# Recognizing strands beside a helical surface: a nanobody against DUF1902

A site built from strands, loops and a helical surface poses several chemical problems at once. Backbone groups need precisely placed hydrogen-bond partners, nonpolar side chains need cover, and nearby charges must be paired or left in water. Here a nanobody faced such a site on a DUF1902 domain-containing protein from Cyanophyceae.

Target sequence: MERVVKNVSMVNPHRYKVEAFWDQDAEVWIAQSEDVAGLVTESPTLEELTLKLKQMIPELLVANHLITPNTRQSITFELTTRREEYISVA

Starting nanobody: QLQLVESGGGLVQAGGSMRLSCAASGSISNDVMGWHRQAPGKQRELVAAILGRATSYDDSVKGRFTISRDNTKNTVYLQMNSLKVEDTAVYYCARGDRGNARYWYWGQGTQVTVSS

All structures and outcomes below were predicted by a model, and none was tested by experiment. Residues are numbered sequentially along each chain, not by an antibody scheme. A script chose the edits, and each mutant was compared with the best sequence so far, the working design.

## CDR2 and the target's strands

At the start, the nanobody's second binding loop, CDR2, lay across target Phe21, Gln32 and the stretch from Gly38 to Glu42. CDR3 reached from target Thr41 to the helical residues Glu59 and Leu60.

The CDR2 mutant Leu51→Thr with Ser56→Asn underperformed severely in silico. Leu51 had covered target Val40, Thr41 and Glu42, while Ser56 had hydrogen-bonded to the backbone of target Ser33, Val36 and Gly38. The mutant could not be placed reliably. Threonine may have offered too little nonpolar surface, or asparagine may have been too long for serine's niche.

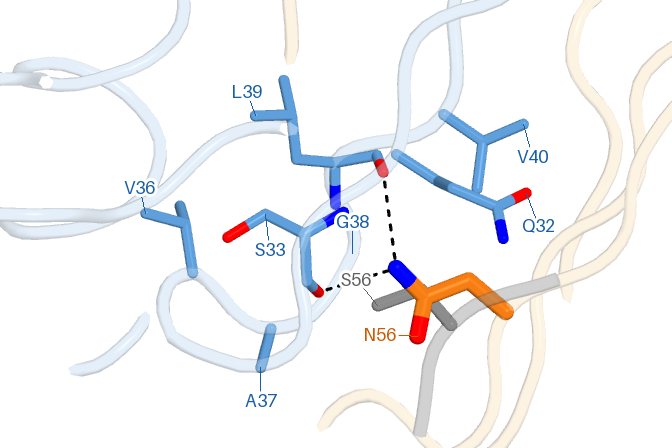
Ser56→Asn, with the old side chain gray, the new one orange and target residues, including Ser33, Val36 and Gly38, blue. The close-ups each come from a single predicted structure, whose polar contacts are dashed; the description keeps to bonds found in a majority of the models.

Combining Ala54→His, Ser56→Phe and the CDR3 edit Arg102→Lys was predicted to be very harmful. Ala54 had rested against target Gln32 and Val40, and Arg102 had paired with target Glu59. No dependable binding geometry emerged. Since lysine kept the charge, crowding by the two new rings seemed the likelier cause.

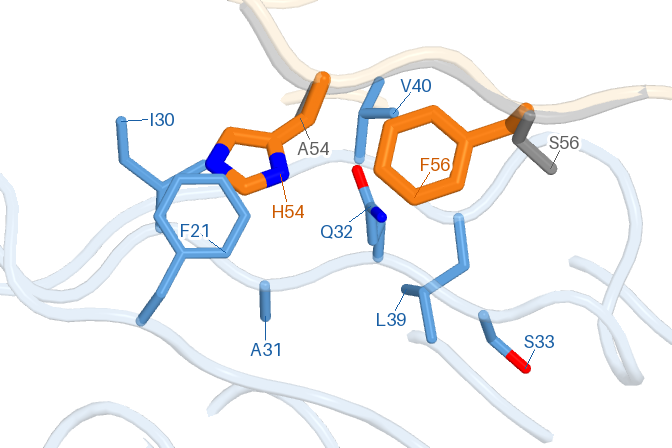
Ser56→Phe and Ala54→His, overlaid on the earlier pose near target Gln32, Ser33 and Val40.

Arg53→Tyr in CDR2, together with Gly99→Val in CDR3, underperformed in silico. Arg53 had leaned on target Phe21, and Gly99 had just grazed target Met56. With the mutant's placement uncertain, neither the rigid ring nor the branched valine could be singled out.

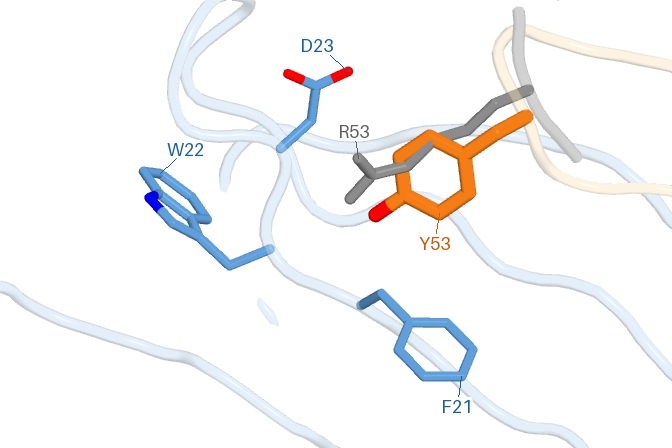
Arg53→Tyr beside target Phe21, Trp22 and Asp23.

The adjacent edits Ala54→Trp and Thr55→Tyr were predicted to be strongly harmful. Thr55 had made a backbone hydrogen bond to target Gln32, which requires the chains to approach closely. Two large aromatics plausibly prevented that approach, and no well-defined complex was found.

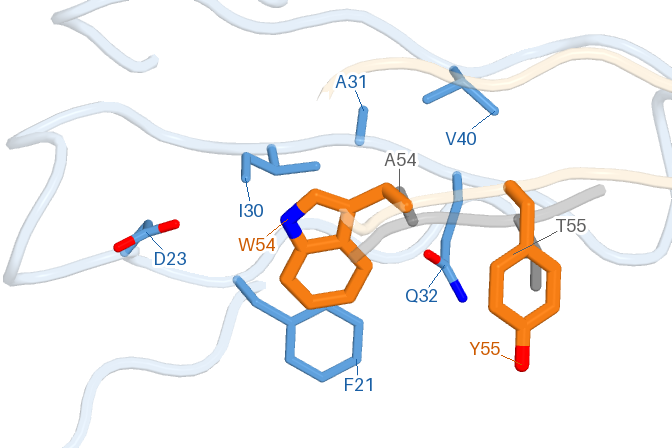
Ala54→Trp and Thr55→Tyr near target Phe21, Gln32 and Val40.

## CDR3 between strand and helix

The CDR3 mutant Gly99→Asp with Ala101→Asn outperformed the starting sequence in silico and became the working design. Asp99 formed a salt bridge with target Lys52, and Asn101 kept alanine's contact with target Leu60. The bridge from Arg102 to target Glu59 disappeared, as did the packing of Gln43 and Ala49 against target His65 and Gly38, respectively. The new charge pair probably outweighed those losses.

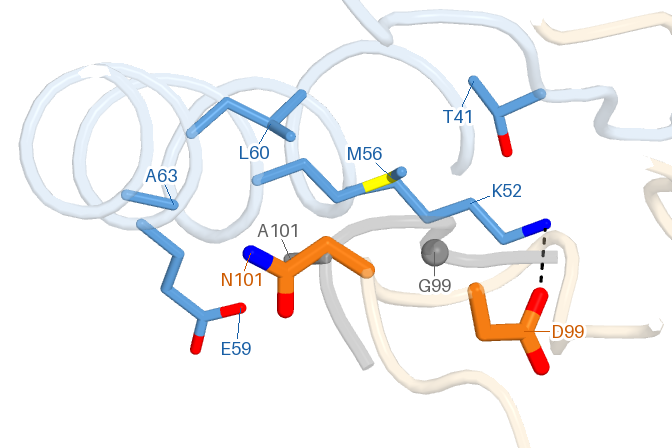
Ala101→Asn and Gly99→Asp facing target Lys52, Met56 and Leu60.

Asn30→Arg in CDR1, Ala54→Gly in CDR2 and Arg98→Pro in CDR3 were together predicted to be helpful, and all three were carried forward. Position 30 had no lasting target contact in either form, and Gly54 only brushed the surface that alanine had covered. Pro98 kept the backbone hydrogen bond to target Thr41 but gave up arginine's salt bridge with target Glu42. Binder Val32 also loosened from target Val40, and Gln43 lost its hydrogen bond to target His65. The contacts did not explain the gain, although proline may have stiffened the loop in a useful shape.

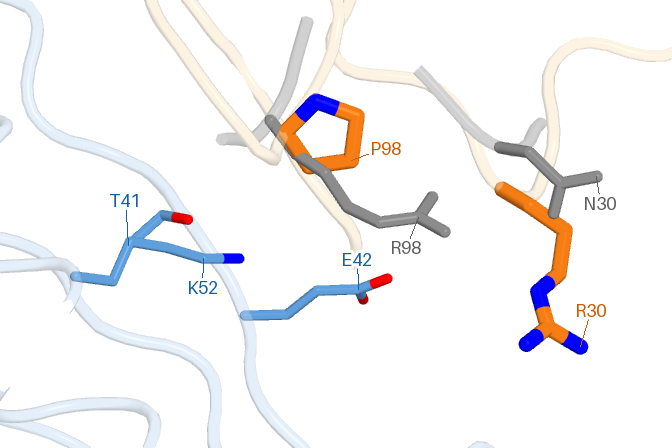
Arg98→Pro and Asn30→Arg, shown with target Thr41, Glu42 and Lys52.

## Around target Phe21, Val40 and Leu60

In CDR2, Ile50→Tyr with Arg53→Ser underperformed the new working design in silico. Position 50 stayed at the fringe of target Val40, and Ser53 still met target Phe21. Serine may have covered that ring less well than the long, cationic arginine.

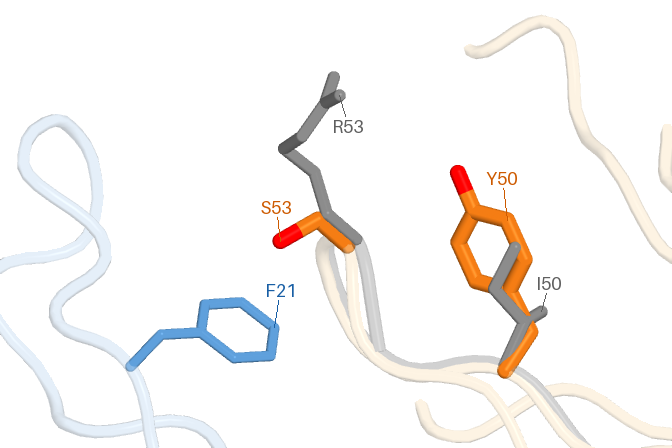
Arg53→Ser and Ile50→Tyr, shown with target Phe21.

Tyr57→Lys in CDR2 and Asn101→Ser in CDR3 were predicted to be harmful as a pair. Position 57 still skimmed target Ala37, and position 101 still lay against target Leu60, so the contacts offered no clear reason.

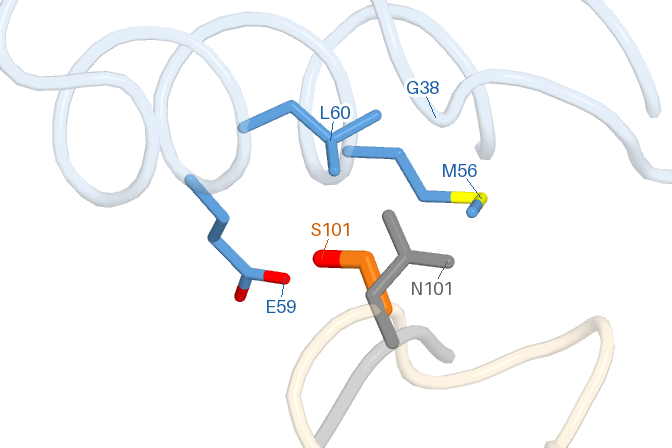
Asn101→Ser near target Met56, Glu59 and Leu60.

The mutant carrying Val32→Tyr in CDR1 and Gly54→Leu underperformed by a wide margin in silico. Both original residues had lightly touched target Val40, and Gly54 had also bordered target Phe21, Ile30 and Gln32. Enlarging both left no credible binding arrangement, suggesting that light contact did not mean spare room.

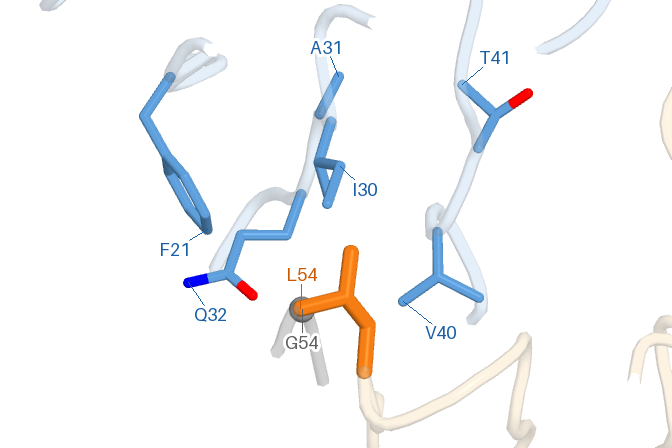
Gly54→Leu among target Phe21, Ile30, Gln32 and Val40.

The reversion Gly54→Ala, accompanied by Asp99→Ser and Asn100→Met in CDR3, was predicted to be harmful. Ala54 settled against target Phe21, Gln32 and Val40, and binder Val32 regained its contact with that valine. However, Ser99 could not form the salt bridge to target Lys52, and Met100 lost asparagine's faint contact with target Met56. The added packing apparently did not make up for the changes in CDR3.

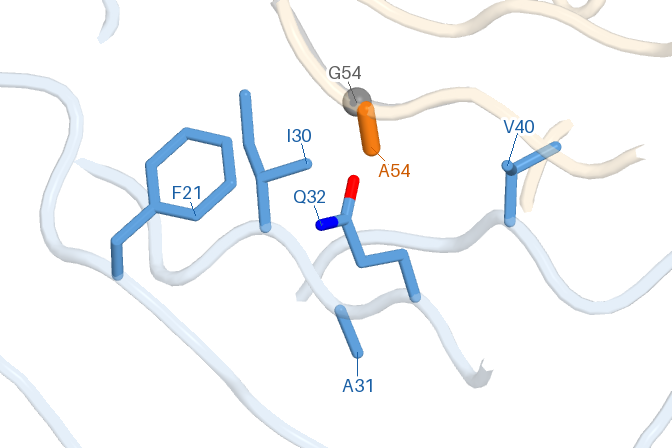
Gly54→Ala beside target Phe21, Gln32 and Val40.

With Gly54→Lys, Pro98→Trp and Arg102→Gln, the nanobody underperformed heavily in silico. Its position on the target became uncertain. Arg102 had already lacked a stable partner, so suspicion fell on the long lysine in CDR2 and on the tryptophan, which may have disturbed the backbone bond to target Thr41.

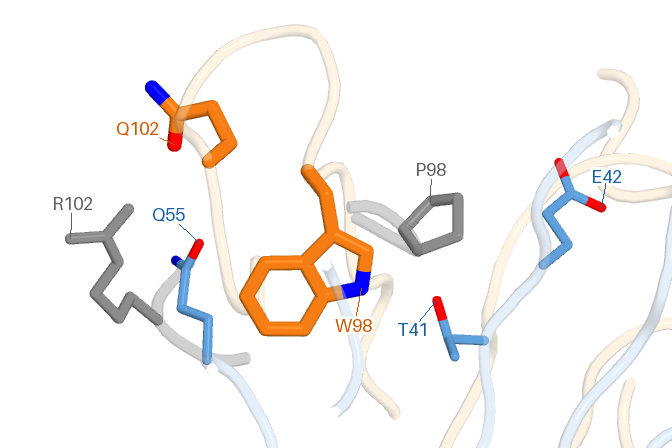
Pro98→Trp and Arg102→Gln, overlaid on the earlier pose with target Thr41, Glu42 and Gln55.

## The helical surface and its charges

Asn101→Ala with Arg102→Leu was predicted to be helpful, and both edits entered the working design. The restored alanine stayed against target Leu60. Leu102 made glancing contact with target Glu59, Leu60 and Ala63, where arginine had held nothing steadily. A less polar end to CDR3 may have suited this partly hydrophobic patch.

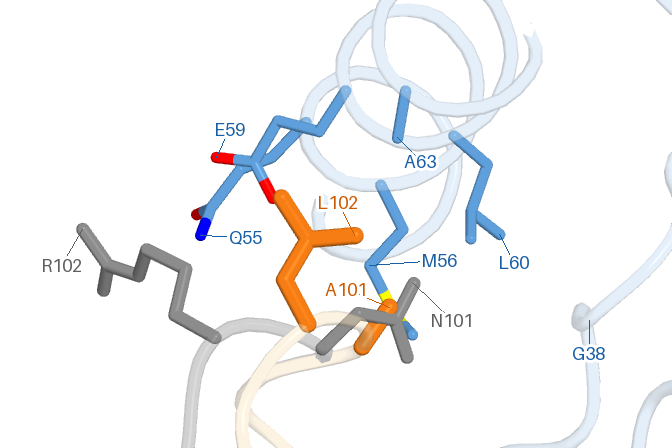
Asn101→Ala and Arg102→Leu along target Glu59, Leu60 and Ala63.

A mutant combining Leu51→Ile, Tyr57→Arg and Asp99→Glu underperformed in silico. Ile51 retained leucine's partners, Glu99 retained the bridge to target Lys52, and Arg57 merely brushed target Glu34 and Ala37. No lost contact accounted for the result, though altered branching or reach could have worsened the fit.

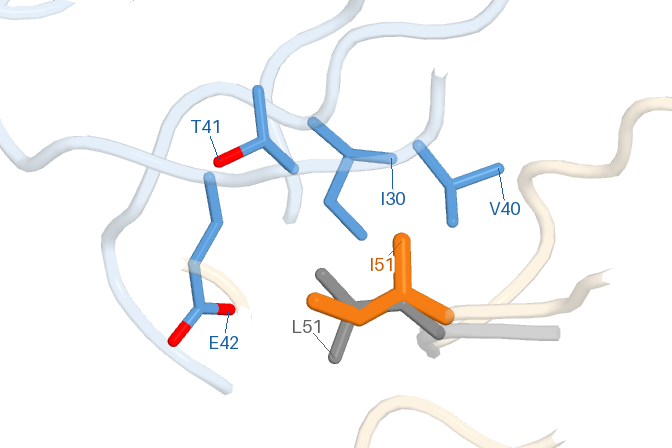
Leu51→Ile against target Val40, Thr41 and Glu42.

Two returns to starting residues, Asp99→Gly and Leu102→Arg, were predicted to be very harmful. The salt bridge to target Lys52 vanished, and Arg102 neither kept leucine's light contacts nor recovered its original pairing with target Glu59. This supported the value of Asp99 and Leu102 without separating their contributions.

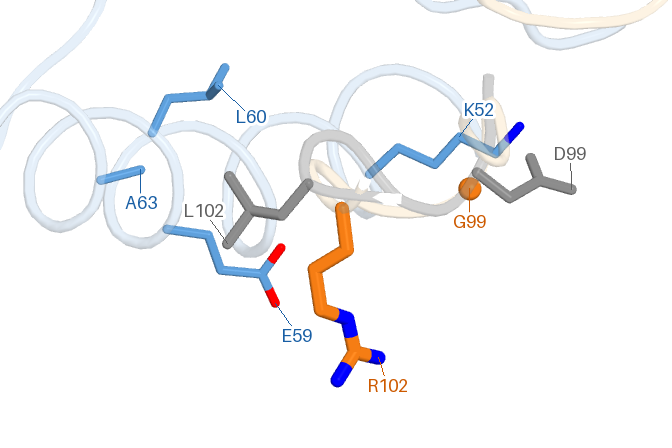
Asp99→Gly and Leu102→Arg near target Lys52, Glu59, Leu60 and Ala63.

## Along target Gly38 to Glu42

The CDR2 mutant Leu51→Asn, Ser56→Met and Tyr57→Val greatly underperformed in silico. No trustworthy complex was obtained. A polar amide had replaced the leucine over target Val40, and methionine lacked the hydroxyl of Ser56, which had still bonded to the backbone of target Gly38. Either seemed more consequential than changing Tyr57, a marginal neighbour of target Ala37.

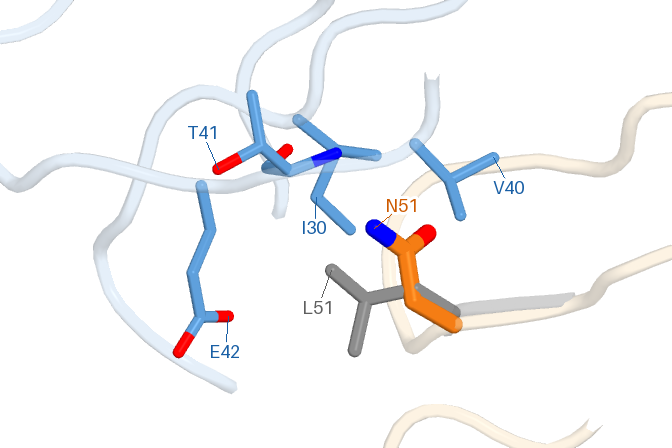
Leu51→Asn, overlaid on the earlier pose beside target Val40, Thr41 and Glu42.

Rewriting CDR3 with Pro98→Gly, Asp99→Arg and Ala101→Ile was predicted to be severely harmful. Gly98 lost the backbone bond to target Thr41, Arg99 found no stable partner, and Ile101 met target Glu59 instead of Leu60. A more flexible backbone and a positive charge near target Lys52 plausibly displaced the loop.

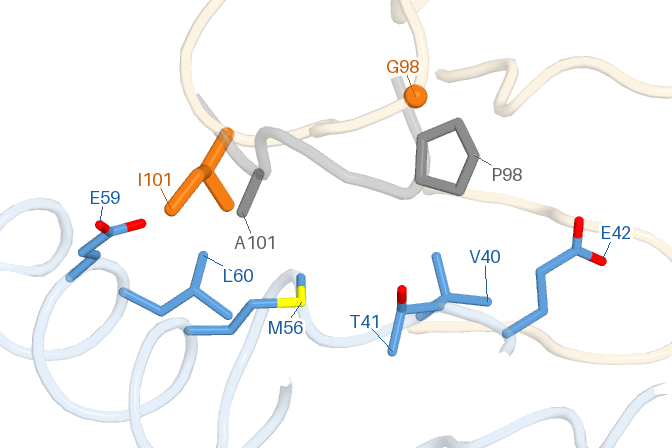
Pro98→Gly and Ala101→Ile with target Thr41, Glu59 and Leu60.

Ala49→Tyr with Arg53→Lys, both in CDR2, underperformed markedly in silico. Tyr49 pressed against target Gly38 and Val40, where alanine had scarcely reached the valine, and Lys53 remained on target Phe21. The contacts left so large a drop unexplained, though the tyrosine may have strained the fit.

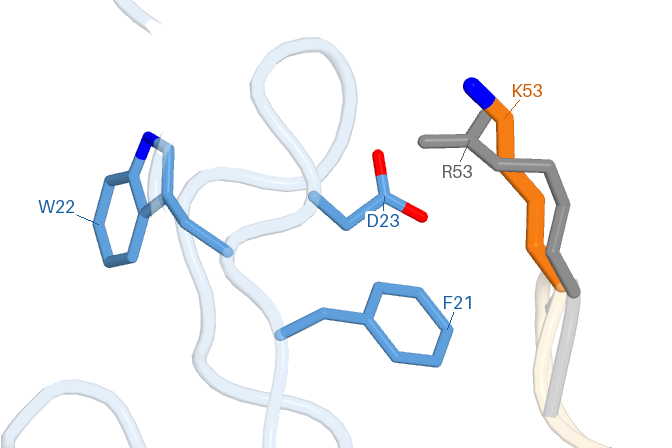
Arg53→Lys beside target Phe21, Trp22 and Asp23.

The aromatic edits Leu51→Tyr and Gly54→Trp were predicted to be highly harmful. Both positions had faced target Val40, leucine closely and glycine lightly. The mutant had no convincing placement, consistent with too much bulk between CDR2 and the strands.

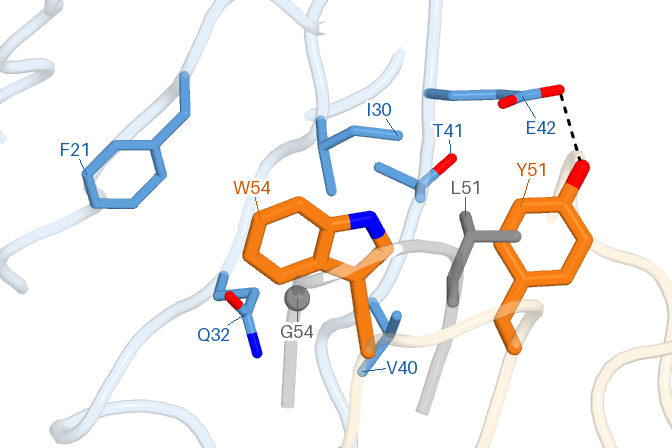
Leu51→Tyr and Gly54→Trp near target Phe21, Gln32, Val40 and Glu42.

## The whole interface

The best design was the one produced by Asn101→Ala and Arg102→Leu, and it far outperformed the starting nanobody in silico. Its net edits were Asn30→Arg, Ala54→Gly, Arg98→Pro, Gly99→Asp and Arg102→Leu.

Final nanobody: QLQLVESGGGLVQAGGSMRLSCAASGSISRDVMGWHRQAPGKQRELVAAILGRGTSYDDSVKGRFTISRDNTKNTVYLQMNSLKVEDTAVYYCARGDPDNALYWYWGQGTQVTVSS

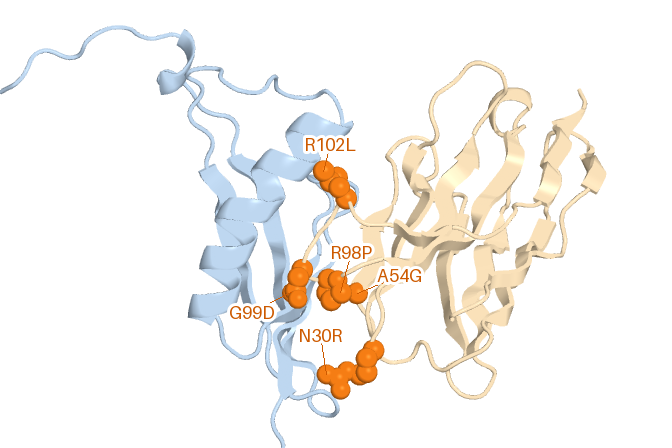
The final complex, with the target pale blue, the nanobody pale orange and side chains that differ from the start as orange spheres.

Because every mutant carried several edits, preferences at single positions remained inferences. On the strands, the predictions favored a compact CDR2, with leucine at 51 over target Val40 to Glu42 and arginine at 53 on target Phe21. Thr55 supplied a backbone bond to target Gln32, and the small, polar Ser56 bonded to target Gly38. The framework added Leu46 against that glycine and Lys62, which formed both a hydrogen bond and a salt bridge with target Glu34.

In CDR3, the predictions favored proline at 98 with its backbone bond to target Thr41, aspartate at 99 opposite target Lys52, and nonpolar alanine and leucine at 101 and 102 near target Leu60. They disfavored designs that removed or reversed the charge at 99, replaced Leu51, or put large side chains at 49, 54 or 56. Position 54 showed the most often repeated pattern: every mutant with anything larger than alanine there lost a reliable predicted fit.